The starting design is a 91-residue helical minibinder set against a C40 family peptidase from Gammaproteobacteria. All structures and binding outcomes here are computed predictions, and none has been measured experimentally.

Target sequence: DVERDAIAWQDVEDEGADNSSAGTPALASSILERAFELIGTPYRFGGTTAKGFDCSGFVGYLFREEAGIKLPRSTRELIDMDVPLVSKDELQPGDLLFFNNRGRGRVSHAGIYIGDGQFIHSASRRGGGVRVDSLQNSYWQRAYLDAKRVLVAPSPLARVP

Starting binder sequence: MKKELEKYAKKVLKAAKKGDEKGLKKELKAFLKFIEKEAKKLSKKERADFFKLAKKTFVDLFKEIKDPEDLKILLKFFLKLQKLEAKFKAQ

A model of the two together, with the target as the first chain:
């Protein structure tokens, strides 16, 4: 029973951090834990509630409820947000992912990165609803467009040159 | 170390197939405790490789576990694994 290992695992993690200071890992974790509770929620065109979501409605619900952040409603507006673009090899849990899986237009789908190539989204296909899919799948690799980071850490250092 | 991670993964999967939610949480807690204990013994390079393998083990479980309630539990523990990894990277 090493003191750090035995006691703190569940109890300390639940209460250790001051989430009011808005640490990016804590907000991302809160969003993703809520997203996981919604797995199986059906897809609904125009849906923005736990009774059914479309892709951007799912993302918007989570960021509003868990982080207090109002995001634009449409997938097109989400990809056009003035927030940092994230390269694929710098993805972190909580980043927004954007896809064109219809073959037309600029963007057709959005989801939230979980880590290790996995993302959660409200899908309209194949027994749709909130589910987890993989960027390692060729379909999603081919459809991939961009990622954006809404959950920006507080001023890291000198941002101004 | 791969063999030991696979042993924990088998216990997790067995609990999930039985529909034993308490057992599933117990096995996942044990799995994370094992990962933390082993990570403390490893060098920085070895820890990076170890966490990569541990995370892959969890991702493979996502493919095997189809029950939505079990998947929710597994994914919450996956987030805990990510937090654990971050703690070691900050050291």
């Amino acid at each position: 029973d090493v003191e750090r290992d035995a006691i703190a695992w569940q109890d300390v993690e639940d209460e250790g951090a001051d989430n009011s200071s808005a640490g990016t890992p804590a907000l991302a974790s809160s969003i993703l834990e809520r997203a996981f509770e919604l797995i199986g929620t059906p897809y609904r065109f125009g849906g923005t509630t736990a009774k059914g979501f479309d892709c951007s409605g799912f993302v918007g619900y989570l960021f509003r409820e868990e982080a207090g952040i109002k995001l634009p409603r449409s997938t097109r507006e989400l990809i056009d947000m003035d927030v940092p673009l994230v390269s694929k090899d710098e993805l972190q849990p909580g980043d927004l992912l954007f896809f064109n899986n219809r073959g037309r237009g600029r963007v057709s789908h959005a989801g939230i990165y979980i880590g290790d190539g996995q993302f959660i989204h409200s899908a309209s296909r194949r027994g749709g609803g909130v589910r987890v899919d993989s960027l390692q799948n060729s379909y999603w690799q081919r459809a991939y467009l961009d990622a954006k980071r809404v959950l920006v850490a507080p001023s890291p250092l000198a941002r101004v040159p | 170390m791969k063999k030991e991670l696979e042993k924990y993964a088998k216990k997790v999967l067995k609990a999930a197939k039985k529909g034993d939610e308490k057992g599933l949480k117990k096995e996942l807690k044990a799995f994370l405790k094992f990962i933390e204990k082993e990570a403390k013994k490893l060098s920085k390079k070895e820890r990076a490789d170890f966490f990569k393998l541990a995370k892959k083990t969890f991702v493979d479980l996502f493919k095997e576990i189809k029950d939505p309630e079990d998947l929710k539990i597994l994914l919450k523990f996956f987030l805990k694994l990510q937090k654990l990894e971050a703690k070691f990277k900050a050291q």

The binder's helix 4 supplies most of the interface. It lies across a target helix bearing Leu32, Glu33, Phe36 and Glu37, and reaches the target's Ile39, Ile114 and Asp116. From binder helix 3, Lys55 forms a salt bridge with target Asp116, while Val59 and Phe62 rest against target Gln118. Helix 2 touches target Trp9. This design is the current lead as the rounds begin.

## Round 1: Q82M

Binder Gln82, on helix 4, hydrogen-bonds to the backbone of target Ile114. Changing it to methionine is expected to hurt greatly. The binder can no longer be placed reliably, probably because methionine, though similar in length, has no amide to make that bond.

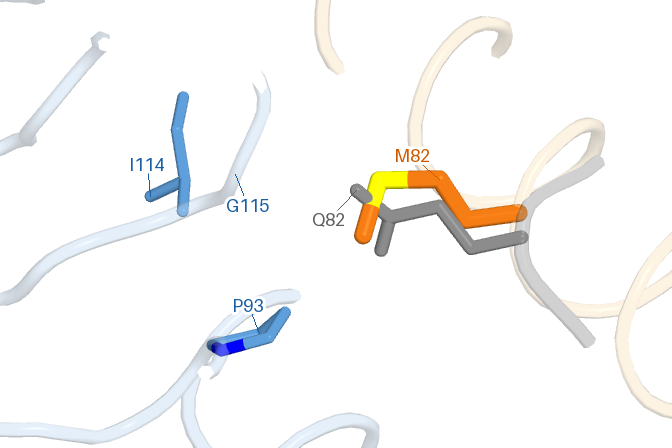
Q82M beside target Pro93, Ile114 and Gly115, with the old side chain in gray, the new one in orange and target residues in blue. In every panel, a dashed line is a polar contact in that particular model; the text counts only contacts that most of the models share.

## Round 2: K76W

Tryptophan replaces binder Lys76, the helix 4 salt-bridge partner of target Glu37. The calculation is about indifferent, and the current lead stays. The binder shifts, and Trp76 only grazes target Phe36. The salt bridge appears dispensable, as is common for ion pairs that compete with water.

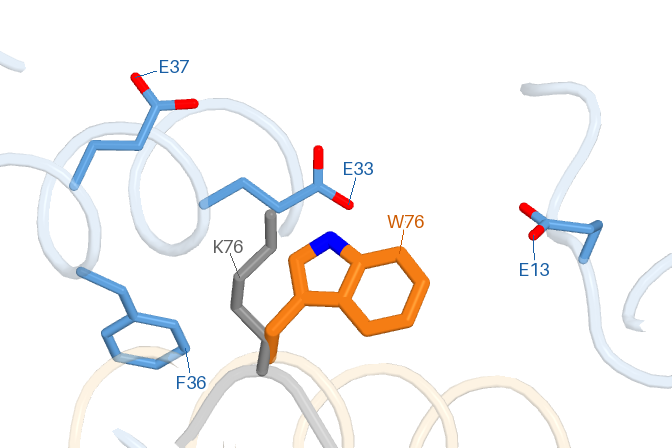
K76W with target Glu13, Glu33, Phe36 and Glu37.

## Round 3: F78G

Phe78 on binder helix 4 lies against target Ile114 and Asp116, and here becomes glycine. The calculation strongly disfavors the change and finds no dependable bound arrangement. Glycine removes the whole packing surface and also tends to destabilize helices, so either effect could be responsible.

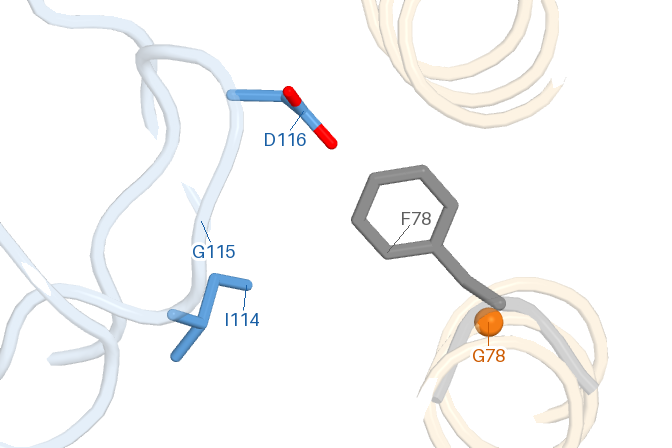
F78G next to target Ile114, Gly115 and Asp116.

## Round 4: L79F

Binder Leu79, on helix 4, nestles among target Leu32, Glu33 and Phe36. Phenylalanine in its place is expected to hurt badly. The binder's position becomes uncertain, which suggests that a larger, rigid ring does not fit where these helices meet.

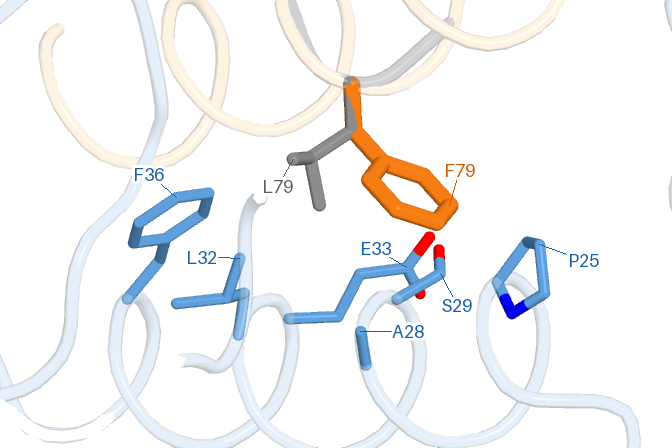
L79F, with the variant overlaid on the earlier design's pose, near target Ser29, Leu32, Glu33 and Phe36.

## Round 5: K63Q

Lys63 on binder helix 3 has no consistent contact with the target and is changed to glutamine. This is strongly favored by the calculation, and the variant becomes the current lead. Gln63 merely brushes target Gln118, but the binder resettles and its Leu75 now also meets target Val132. The benefit may come from that added hydrophobic packing more than from the glutamine's own contact.

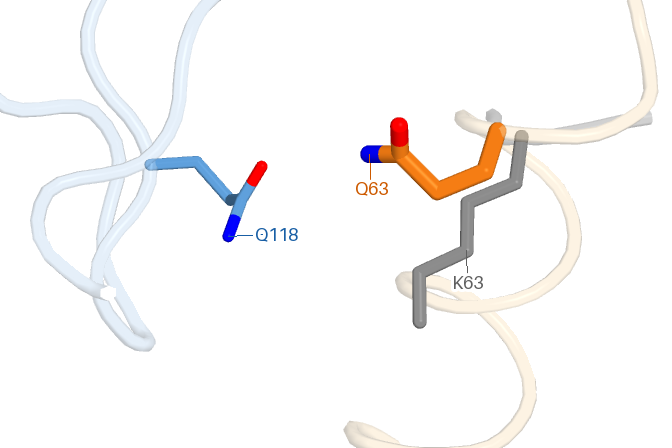
K63Q alongside target Gln118.

## Round 6: L75Y

Binder Leu75, now lying against target Phe36 and Val132 from helix 4, becomes tyrosine. The change is expected to hurt a great deal. Tyr75 reaches the same partners, but the binder moves and its Leu84 loses a contact that the current lead makes with target Trp9. The bulkier side chain plausibly fits only by displacing the binder.

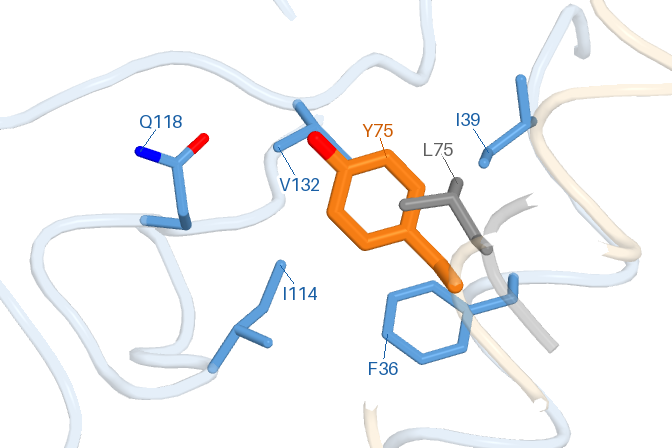
L75Y among target Phe36, Ile39, Ile114, Gln118 and Val132.

## Round 7: E36K and F78L

Binder Glu36 on helix 2, which lightly touches target Trp9, becomes lysine, while binder Phe78, against target Ile114 and Asp116, becomes leucine. The pair is heavily disfavored by the calculation.

Lys36 has no lasting contact, and Leu78 hardly reaches the old partners. In the shifted complex, binder Leu32 meets target Val12 and binder Gln82 hydrogen-bonds to target Asp116, but binder Leu84 leaves target Trp9. Losing the aromatic ring is a likely cause, in line with round 3, although the effects of the two changes cannot be separated.

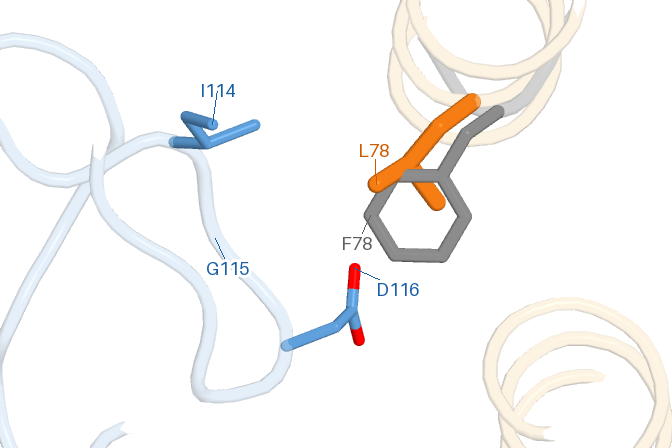
F78L with target Ile114, Gly115 and Asp116.

## Round 8: K72E

Lys72 on binder helix 4 runs along target Phe36, Glu37 and Ile39 and hydrogen-bonds to the Glu37 backbone. Reversing its charge with glutamate is expected to hurt severely. No trustworthy binding mode emerges. Glutamate cannot donate a hydrogen bond to a backbone carbonyl, and it may also be repelled by target Glu37.

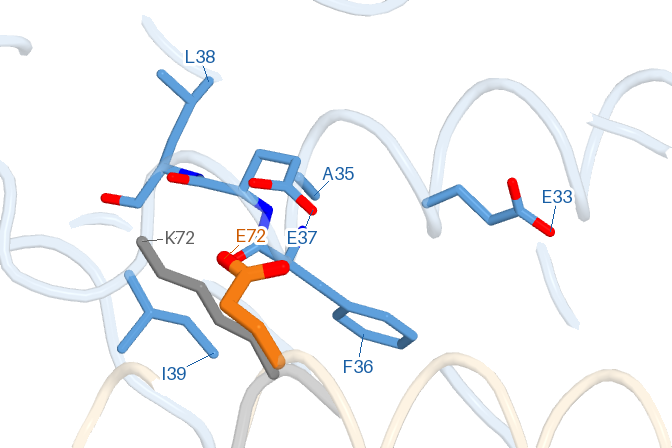
K72E, with the variant overlaid on the earlier design's pose, near target Glu33, Phe36, Glu37 and Ile39.

## Round 9: K72L

The same binder lysine, with its packing and its bond to the target Glu37 backbone, now becomes leucine. The calculation strongly disfavors this too, and again the binder's placement is unresolved. Since leucine is neutral, repulsion cannot explain both results. The shared loss is probably lysine's long reach and hydrogen-bonding amino group.

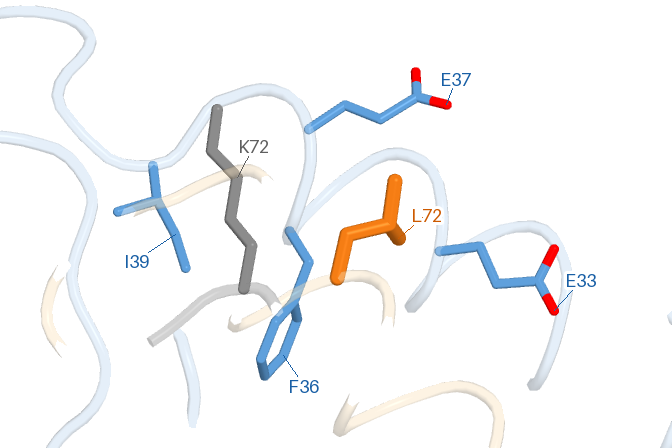
K72L beside target Glu33, Phe36, Glu37 and Ile39.

## Round 10: K83R

Arginine replaces Lys83, a binder helix 4 residue with no regular target partner. The change is expected to make little difference and is not kept. Arg83 does lie against target Glu13 and forms salt bridges with it and target Glu33. The cost of shedding water and ordering a flexible side chain may cancel their value.

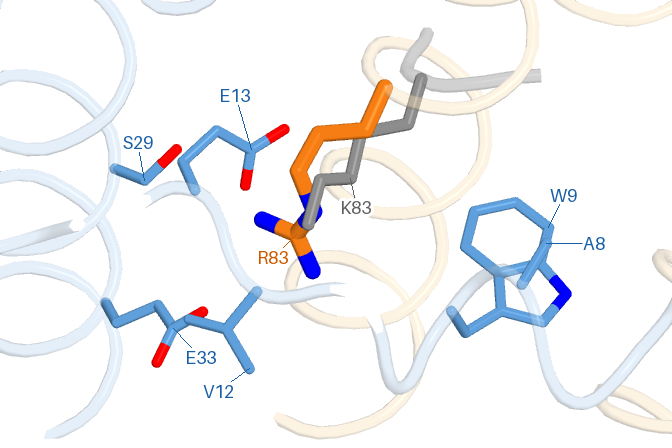
K83R with target Trp9, Val12, Glu13, Ser29 and Glu33.

## Round 11: P68N

Pro68, early in binder helix 4, just skims Ile39 in a target loop. Changing it to asparagine is expected to help, so P68N joins K63Q in the current lead. The binder adjusts, and Asn68 rests more fully against Ile39. Removing proline's backbone constraint may let this end of the helix settle onto the loop.

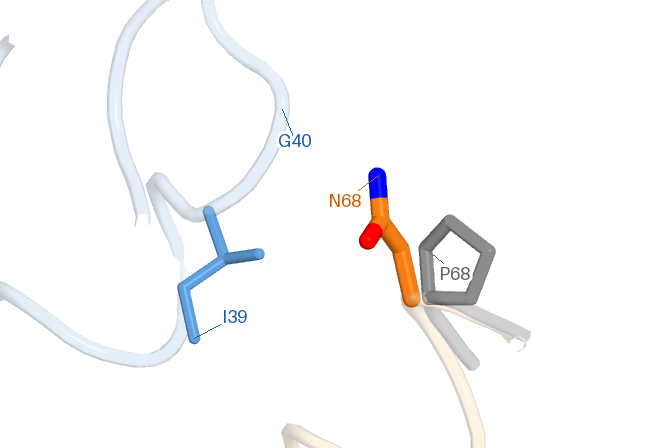
P68N next to target Ile39 and Gly40.

## Round 12: K17A

Binder Lys17 sits on helix 1, away from the target, and is trimmed to alanine. The calculation has no real preference, leaving the current lead in place. Ala17 also stays clear of the target. The binder shifts and its Lys80 meets target Trp9, with no evident benefit.

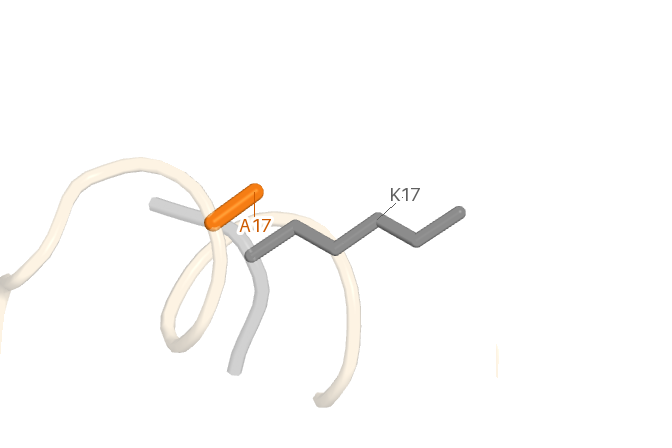
K17A, with no target residue near enough to draw.

## Round 13: K29E

Lys29 on binder helix 2, which leans on target Val12 in the current lead, becomes glutamate. The predicted effect is roughly neutral, and the change is not carried forward. Glu29 gives up the contact, suggesting that it contributes little.

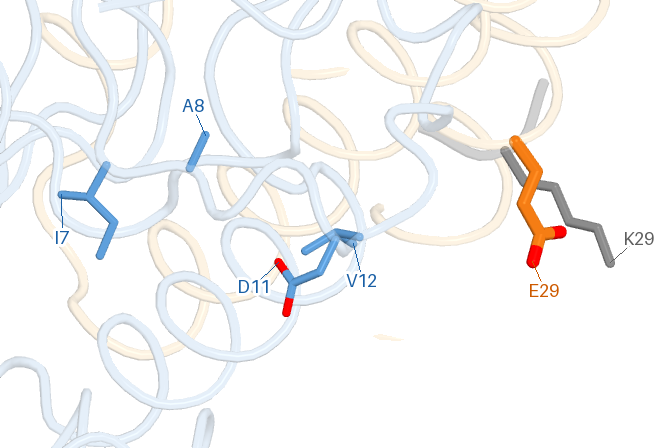
K29E near target Ile7, Ala8, Asp11 and Val12.

## Round 14: K52A and F62I

On binder helix 3, Lys52, which has no stable target contact, becomes alanine, and Phe62, which rests on target Gln118, becomes isoleucine. Together they are favored by the calculation, and both enter the current lead.

Ala52 gains no partner, and Ile62 makes only glancing contact with target Gln118 and Val132. Binder Leu71, however, recovers the packing against target Ile39 that it had at the start. A smaller residue at 62 might let its neighbors seat better, and alanine might steady the helix, but neither change is tested alone.

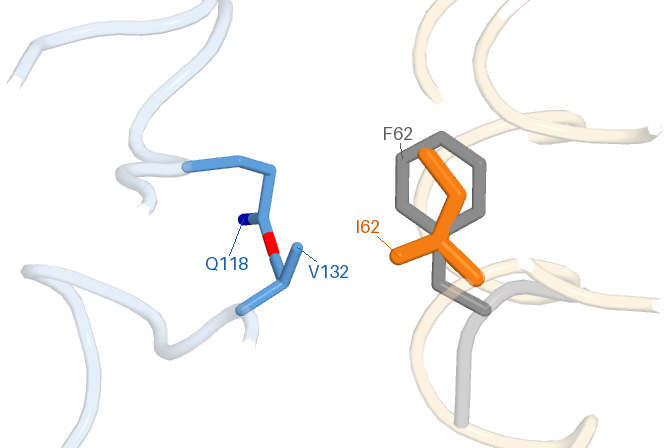
F62I with target Gln118 and Val132.

## Round 15: R47Q

Arg47 on binder helix 3 lies outside the interface and is changed to glutamine. This is expected neither to help nor to hurt, so arginine stays. Gln47 is also out of the target's reach, which probably explains the result.

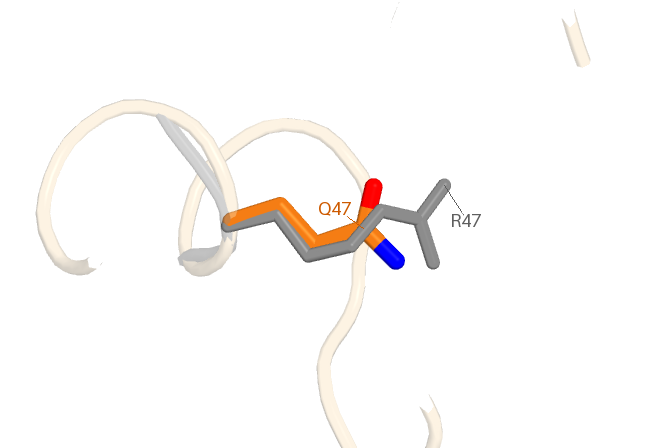
R47Q, with the old binder overlaid on the new pose and no target residue near enough to draw.

## Round 16: L79K

Lysine takes the place of binder Leu79, against target Leu32, Glu33 and Phe36. The change is strongly disfavored by the calculation.

Lys79 keeps contact with target Glu33 and Phe36, adding a salt bridge to the former and a hydrogen bond to target Ser29, but it loses target Leu32. Elsewhere, binder Gln82 gains a hydrogen bond to target Asp116, while binder Phe78 comes off target Ile114. The new polar bonds apparently cannot repay the lost hydrophobic packing. Together with round 4, this suggests that position 79 needs both leucine's shape and its nonpolar character.

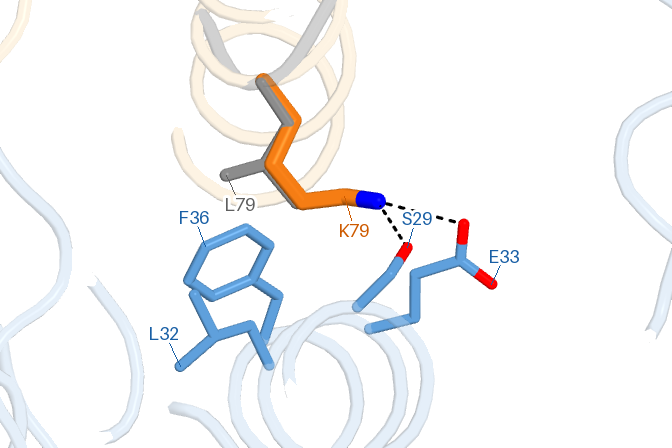
L79K, with the old binder overlaid on the new pose, near target Ser29, Leu32, Glu33 and Phe36.

## The resulting design

The best design overall carries K52A, F62I, K63Q and P68N. The calculation favors it strongly over the start and predicts its interface with confidence.

Final binder sequence: MKKELEKYAKKVLKAAKKGDEKGLKKELKAFLKFIEKEAKKLSKKERADFFALAKKTFVDLIQEIKDNEDLKILLKFFLKLQKLEAKFKAQ

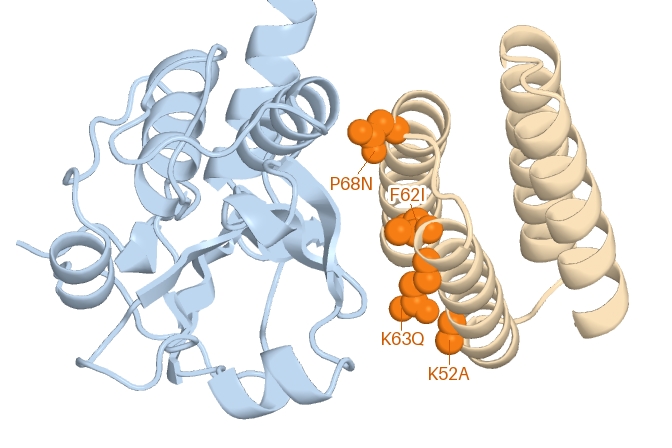
The whole final complex, with the target in pale blue, the binder in pale orange and side chains that differ from the start as orange spheres.

## What this target wants from a binder

The predictions favor an interface carried by binder helix 4. They prefer lysine at 72 to reach the target Glu37 backbone, leucines at 75 and 79 around target Phe36, phenylalanine at 78 against target Ile114 and Asp116, and glutamine at 82 to bond with the target Ile114 backbone. Binder Lys55, Val59 and Leu71 add contacts with target Asp116, Gln118 and Ile39 respectively, though their importance is untested.

The predicted gains lie around this core: glutamine at binder position 63, asparagine at 68, and alanine at 52 together with isoleucine at 62. Removing the salt bridge at 76 or adding new ones at 83 makes little computed difference, as do the changes at 17, 29 and 47.

The predictions argue against aromatic bulk at binder positions 75 and 79, lysine at 79, a smaller side chain at 78, and replacements at 72 or 82 that give up their hydrogen bonds to the target backbone.